# Reading a minibinder interface, one mutation at a time

The target is a DUF493 domain-containing protein from Anaerobiospirillum, or possibly one domain of it. The site spans several strands, neighbouring loops and helices, and the target's N-terminal segment.

Target sequence: MPLQYKFNEVLDFPCDQHLRIIVLTEDSQPQRLIDNINELMPESTDVDSIIDSKLSANGKYTSYNLRVRFQSAEQMEMLYRELPKQDFVKHLL

Starting minibinder, 93 residues: HLSLKIIIKIFLIIKYIMKNKKYKETKIVREIYDLLDKLSKIFKKWEKEPLTDKEEIEAKRLYFRLNNLIHELEKENGDNPSTDQYLKFLENQ

All structures and outcomes here are computed by a model, and none is measured. Each candidate makes one mutation in the parent sequence, meaning the best-ranked binder so far.

## 1. I10V

What happens when I10V trims a methyl group from the binder's first helix?

Result: A predicted gain. Ile10 rests against target Leu93, whereas Val10 only grazes Leu93 and Arg20. Binder Glu74 and Thr83 also lose their polar links to target Arg20, so the contacts do not explain the gain. I10V is carried forward.

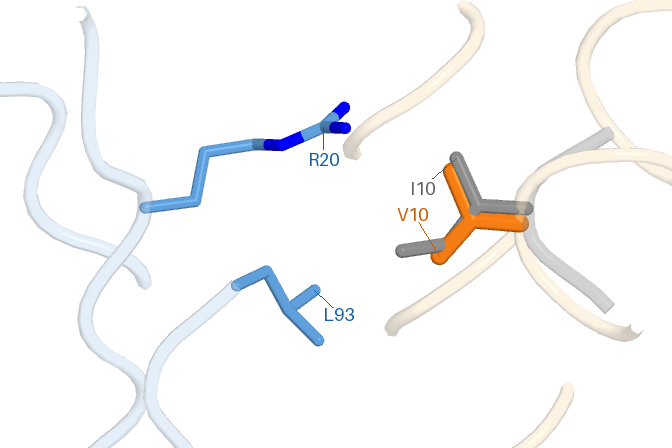
I10V beside target Arg20 and Leu93, with the old side chain gray, the new one orange and target residues blue. Each close-up shows one of several predicted models, with close polar atoms joined by dashes; the text goes by what most predictions agree on, which may be fewer bonds.

## 2. L87Y

How does the binder fare when L87Y puts an aromatic ring on helix 4?

Result: It ranks far worse. Leu87 lies against target Ile22, Lys54, Ser56 and Ser63. Tyrosine hydrogen-bonds to the backbone of Lys54 and Ser63 and reaches target Leu55 and Tyr61, but leaves Ile22. The new bonds apparently cannot replace that nonpolar fit.

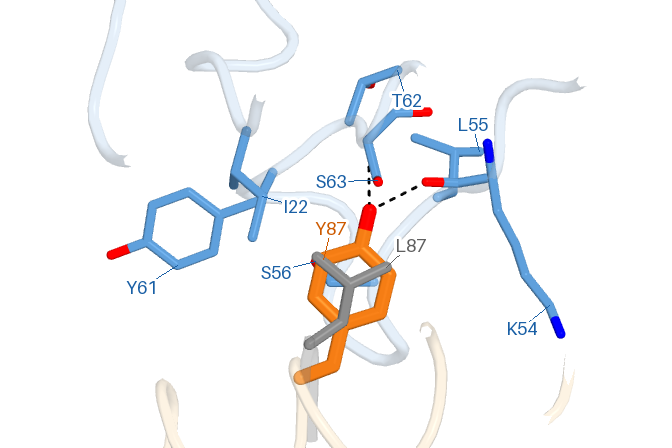
L87Y among target Ile22, Lys54, Leu55, Tyr61 and Ser63.

## 3. L90W

What follows when L90W places tryptophan a turn further along helix 4?

Result: A predicted loss. Leu90 touches target Ile22 and Tyr61; tryptophan keeps Ile22 but exchanges Tyr61 for His91. Binder Asn67 and Asn68 lose hydrogen bonds to target Arg20 and Gln17, respectively, suggesting that the bulky ring shifts how the binder sits.

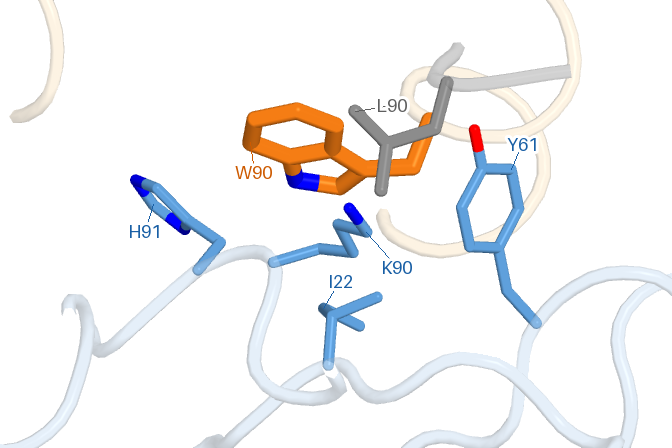
L90W with target Ile22, Tyr61 and His91.

## 4. Y86Q

Y86Q exchanges a ring on helix 4 for a flexible amide. Where does this candidate rank?

Result: It comes out far behind in the prediction. Tyr86 covers target Ile22, His91 and Leu93 and hydrogen-bonds to His91. Glutamine gives these up to bond with target Arg20, probably leaving a largely nonpolar patch poorly covered.

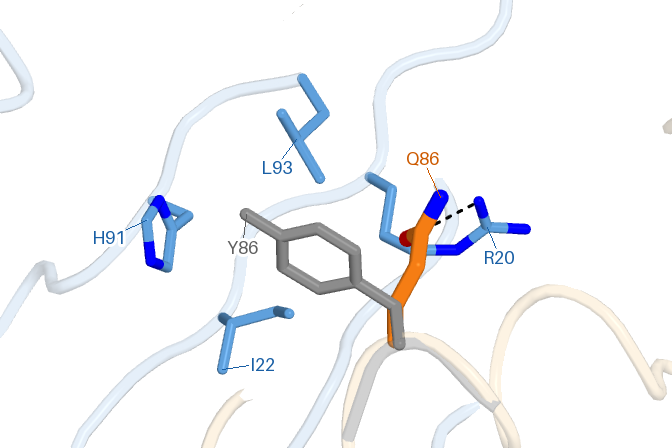
Y86Q with target Arg20, Ile22, His91 and Leu93.

## 5. D84E

Does it matter if D84E lengthens an acidic side chain on helix 4?

Result: The mutation is predicted to be neutral, and the parent sequence stays. Asp84 forms a salt bridge with target Lys54, while glutamate touches that lysine without one. The bridge therefore seems to contribute little.

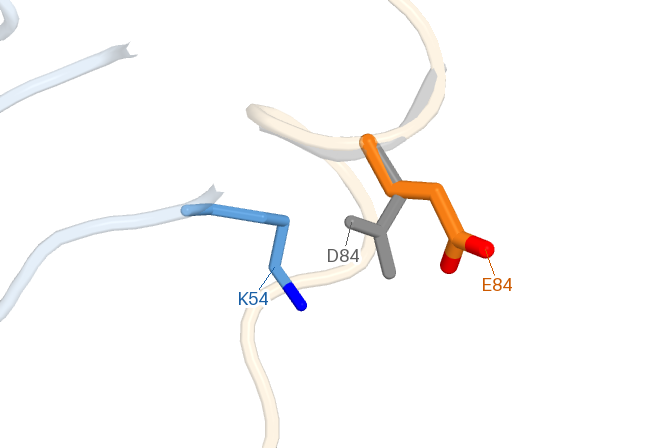
D84E next to target Lys54.

## 6. L87M

What does L87M do by putting an unbranched, nonpolar side chain on helix 4?

Result: It ranks about the same and is not kept. Methionine retains leucine's target partners, including Ile22, and adds Tyr61 and Thr62. Its flexible chain plausibly fills the same space, with no net benefit from the extra reach.

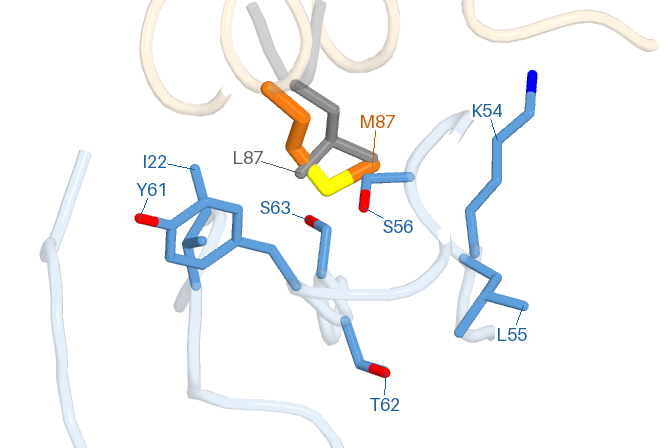
L87M among target Ile22, Lys54, Ser56, Tyr61, Thr62 and Ser63.

## 7. S82A

S82A removes a hydroxyl near the start of helix 4. What should we expect?

Result: The candidate is expected to be a weaker binder. Ser82 hydrogen-bonds to target Arg20, which alanine only brushes. Binder Asn67 also loses its bonds to Arg20 and the target's His18 backbone, so the serine may help organize a wider polar network.

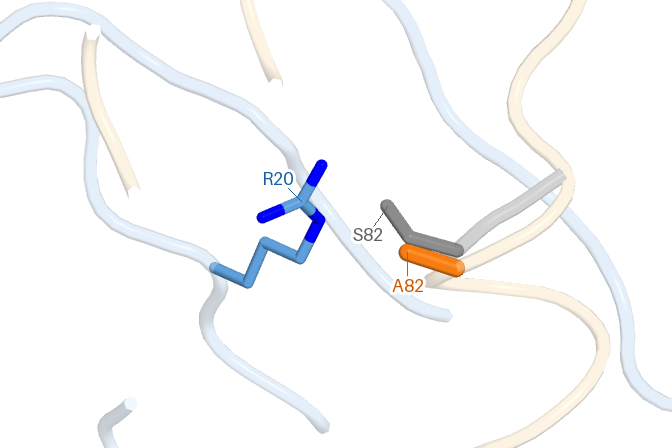
S82A next to target Arg20.

## 8. D84M

And if D84M replaces a negative charge on helix 4 with a nonpolar chain?

Result: This candidate comes out ahead in the prediction. Methionine gives up the salt bridge but still lies against target Lys54. Since glutamate makes no difference here, a nonpolar partner may better suit the lysine's hydrocarbon stem.

Shifts elsewhere could also contribute: binder Ile7 meets target Leu93, binder Thr83 regains its bond to target Arg20, and binder Leu2 moves from target Tyr80 to His91. D84M joins I10V in the parent sequence.

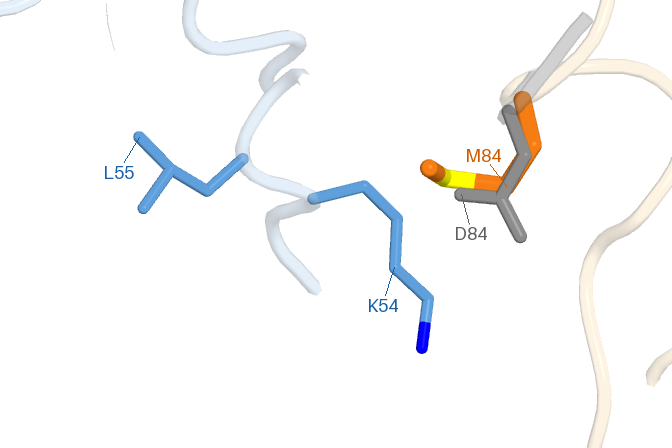
D84M beside target Lys54 and Leu55.

## 9. K60M

On helix 3, K60M also trades a charge for methionine. How does it compare?

Result: The prediction is essentially unchanged, and Lys60 stays. Lysine hydrogen-bonds to the backbone of target Tyr5 and touches target Val10. Methionine keeps the latter contact and replaces the bond with packing against target Phe7, perhaps an even trade.

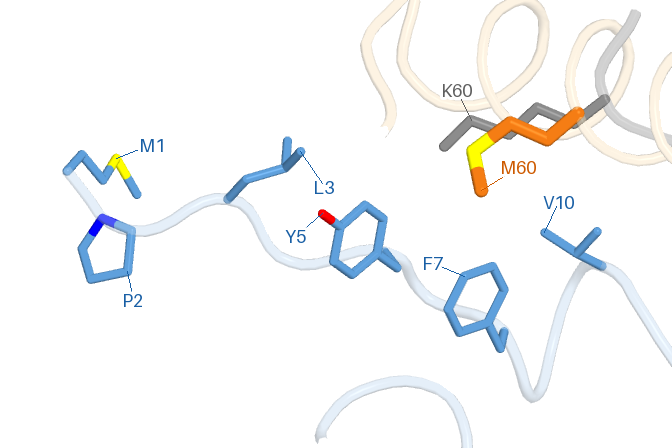
K60M near target Tyr5, Phe7 and Val10.

## 10. F64A

What happens when F64A cuts a helix 3 side chain back to a methyl group?

Result: A large predicted loss. Phe64 nestles among target Leu3, Phe7, Val10, Leu11 and Met76. With alanine, the binder cannot be placed reliably on the target, suggesting that the ring anchors it in this hydrophobic cluster.

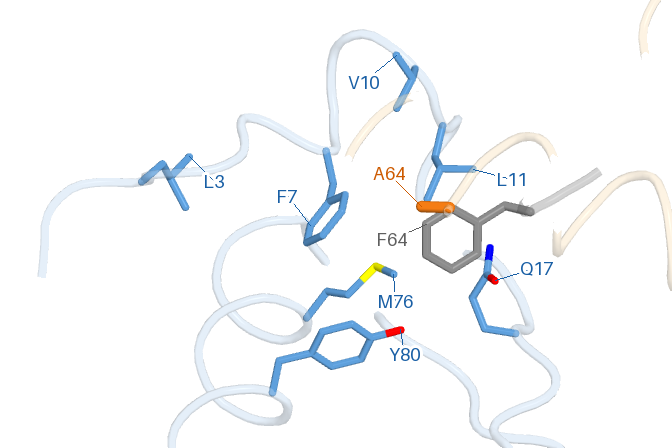
F64A with target Leu3, Phe7, Val10, Leu11 and Met76.

## 11. L87T

How does helix 4 take L87T, which brings a smaller, more polar side chain?

Result: The mutation is predicted to be strongly deleterious. Threonine keeps leucine's contacts with target Lys54, Ser56 and Ser63 but misses Ile22, probably because it is too short.

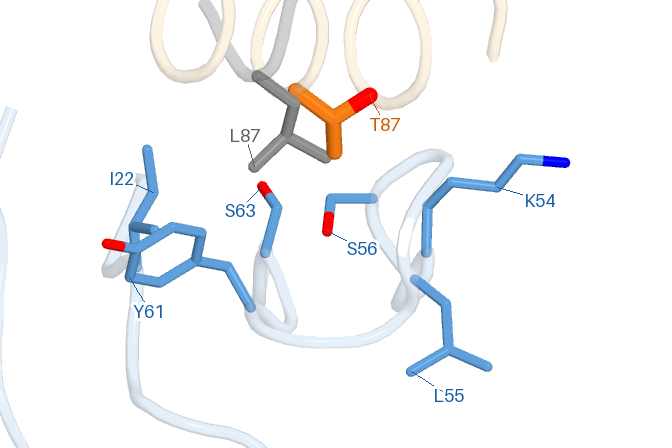
L87T among target Ile22, Lys54, Ser56 and Ser63.

## 12. T83H

T83H introduces a polar ring early in helix 4. How does the prediction respond?

Result: The candidate ranks far worse. Thr83 hydrogen-bonds to target Arg20, whereas histidine leaves it and bonds to target Asp52 and Ser63. Binder Asn67 also loses its bond to the target's His18 backbone. The larger ring may disturb the fit around Arg20.

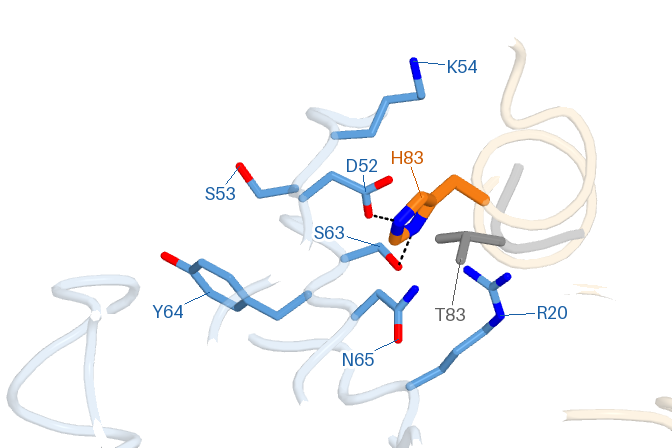
T83H with target Arg20, Asp52, Lys54 and Ser63.

## 13. L87P

What comes of placing proline within helix 4 through L87P?

Result: It falls far behind in the prediction. Leucine's packing around target Ile22 gives way to a complex too uncertain to interpret. Proline lacks the backbone NH that a helix uses for hydrogen bonding, so it may distort the helix as well as remove packing.

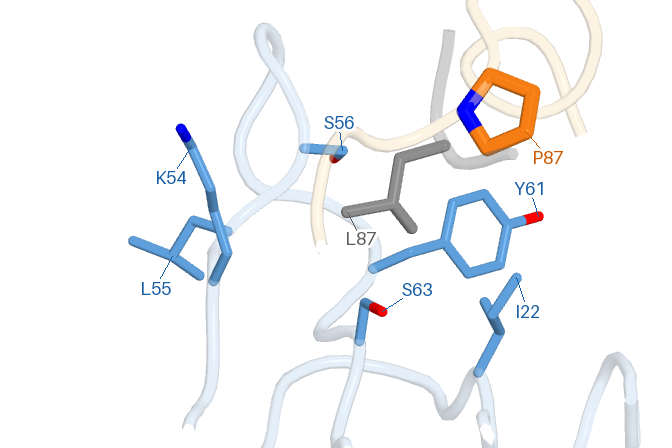
L87P with target Ile22, Lys54, Ser56 and Ser63.

## 14. L87K

What about L87K, with a long, positively charged chain at the same position?

Result: This is expected to be a much weaker binder. No dependable bound arrangement emerges, so the new contacts are unknown. Because similarly shaped methionine is tolerated, the likely problem is a positive charge beside target Ile22 and Lys54.

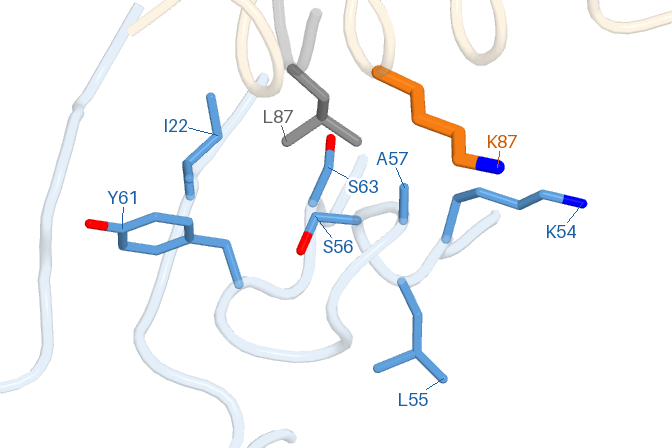
L87K with target Ile22, Lys54, Ser56 and Tyr61.

## 15. L87I

L87I swaps this leucine for its isomer. Does the ranking move?

Result: Yes, there is a large predicted loss. Like threonine, isoleucine keeps target Lys54, Ser56 and Ser63 but loses Ile22. Both side chains branch next to the backbone, which suggests that this position depends on shape and reach as well as hydrophobicity.

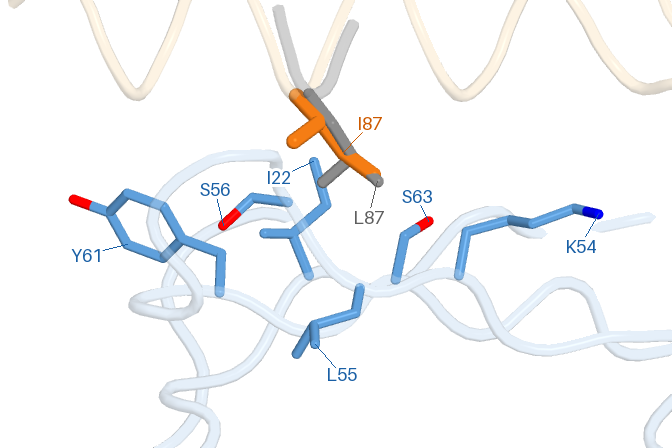
L87I among target Ile22, Lys54, Ser56 and Ser63.

## 16. E56M

What is the effect of E56M, which removes an acid early in helix 3?

Result: It is predicted to be neutral and is not adopted. Glu56 touches target Met1, while the new methionine finds no consistent partner. This contact at the tip of the target chain appears dispensable.

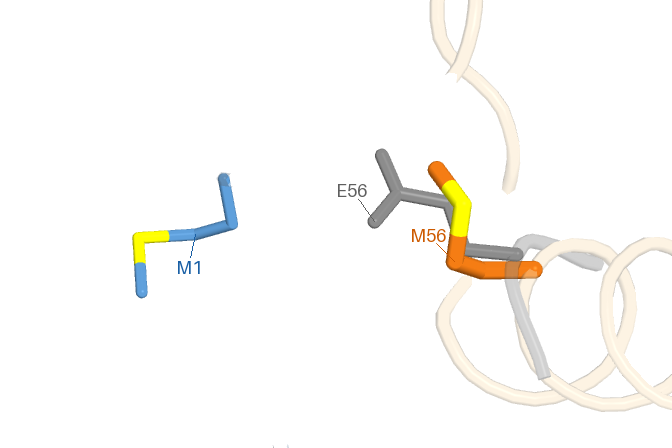
E56M near target Met1.

## 17. Y63L

Y63L replaces a ring on helix 3 with a smaller aliphatic group. How does it fare?

Result: It ranks far worse. Tyr63 leans on target Leu3, whereas leucine makes no lasting contact with the target. Binder Lys60 picks up Leu3, but apparently cannot substitute for the broad face of the ring.

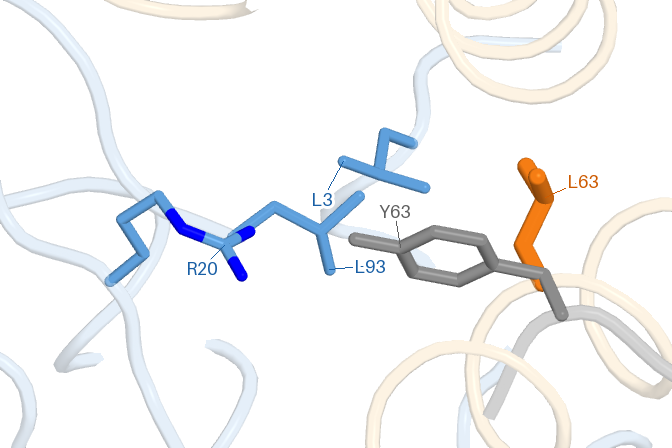
Y63L with target Leu3, Arg20 and Leu93.

## What the target asks of a binder

The best design carries I10V and D84M. It ranks better than the starting minibinder, and its interface is predicted with confidence.

Final sequence: HLSLKIIIKVFLIIKYIMKNKKYKETKIVREIYDLLDKLSKIFKKWEKEPLTDKEEIEAKRLYFRLNNLIHELEKENGDNPSTMQYLKFLENQ

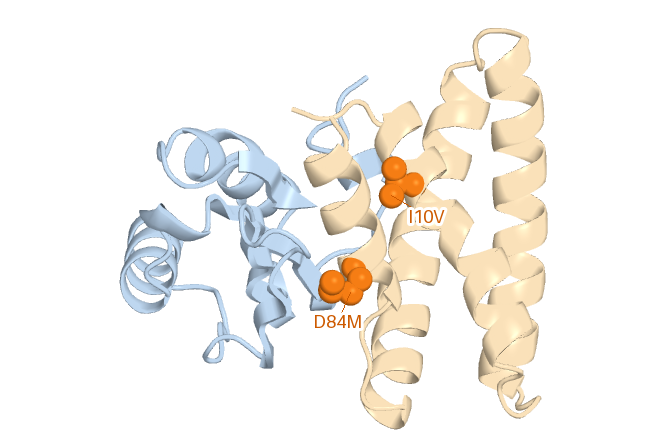
The final complex, with the target pale blue, the binder pale orange and the I10V and D84M side chains as orange spheres.

The predictions favor two hydrophobic patches with a polar network between them. On binder helix 3, they favor aromatic rings: Phe64 in the target's cluster around Phe7, Leu11 and Met76, and Tyr63 against target Leu3. On helix 4, they favor Tyr86 over target Leu93, leucine rather than tryptophan at position 90, and leucine or methionine at position 87 to reach target Ile22.

Between these patches, the small hydroxyl-bearing Ser82 and Thr83 are preferred, joining binder Asn67 in bonding to target Arg20. Binder Glu91 also bonds to the target loop from Ser56 to Gly59, though no candidate tests it. Methionine is favored over an acid at binder position 84, and valine over isoleucine at position 10, while positions 56 and 60 accept methionine without benefit.

The predictions argue against removing the aromatic rings, disturbing the hydroxyls around target Arg20, or giving binder position 87 tyrosine, lysine, proline or a beta-branched residue. New hydrogen bonds do not rescue the candidates that give up this fit.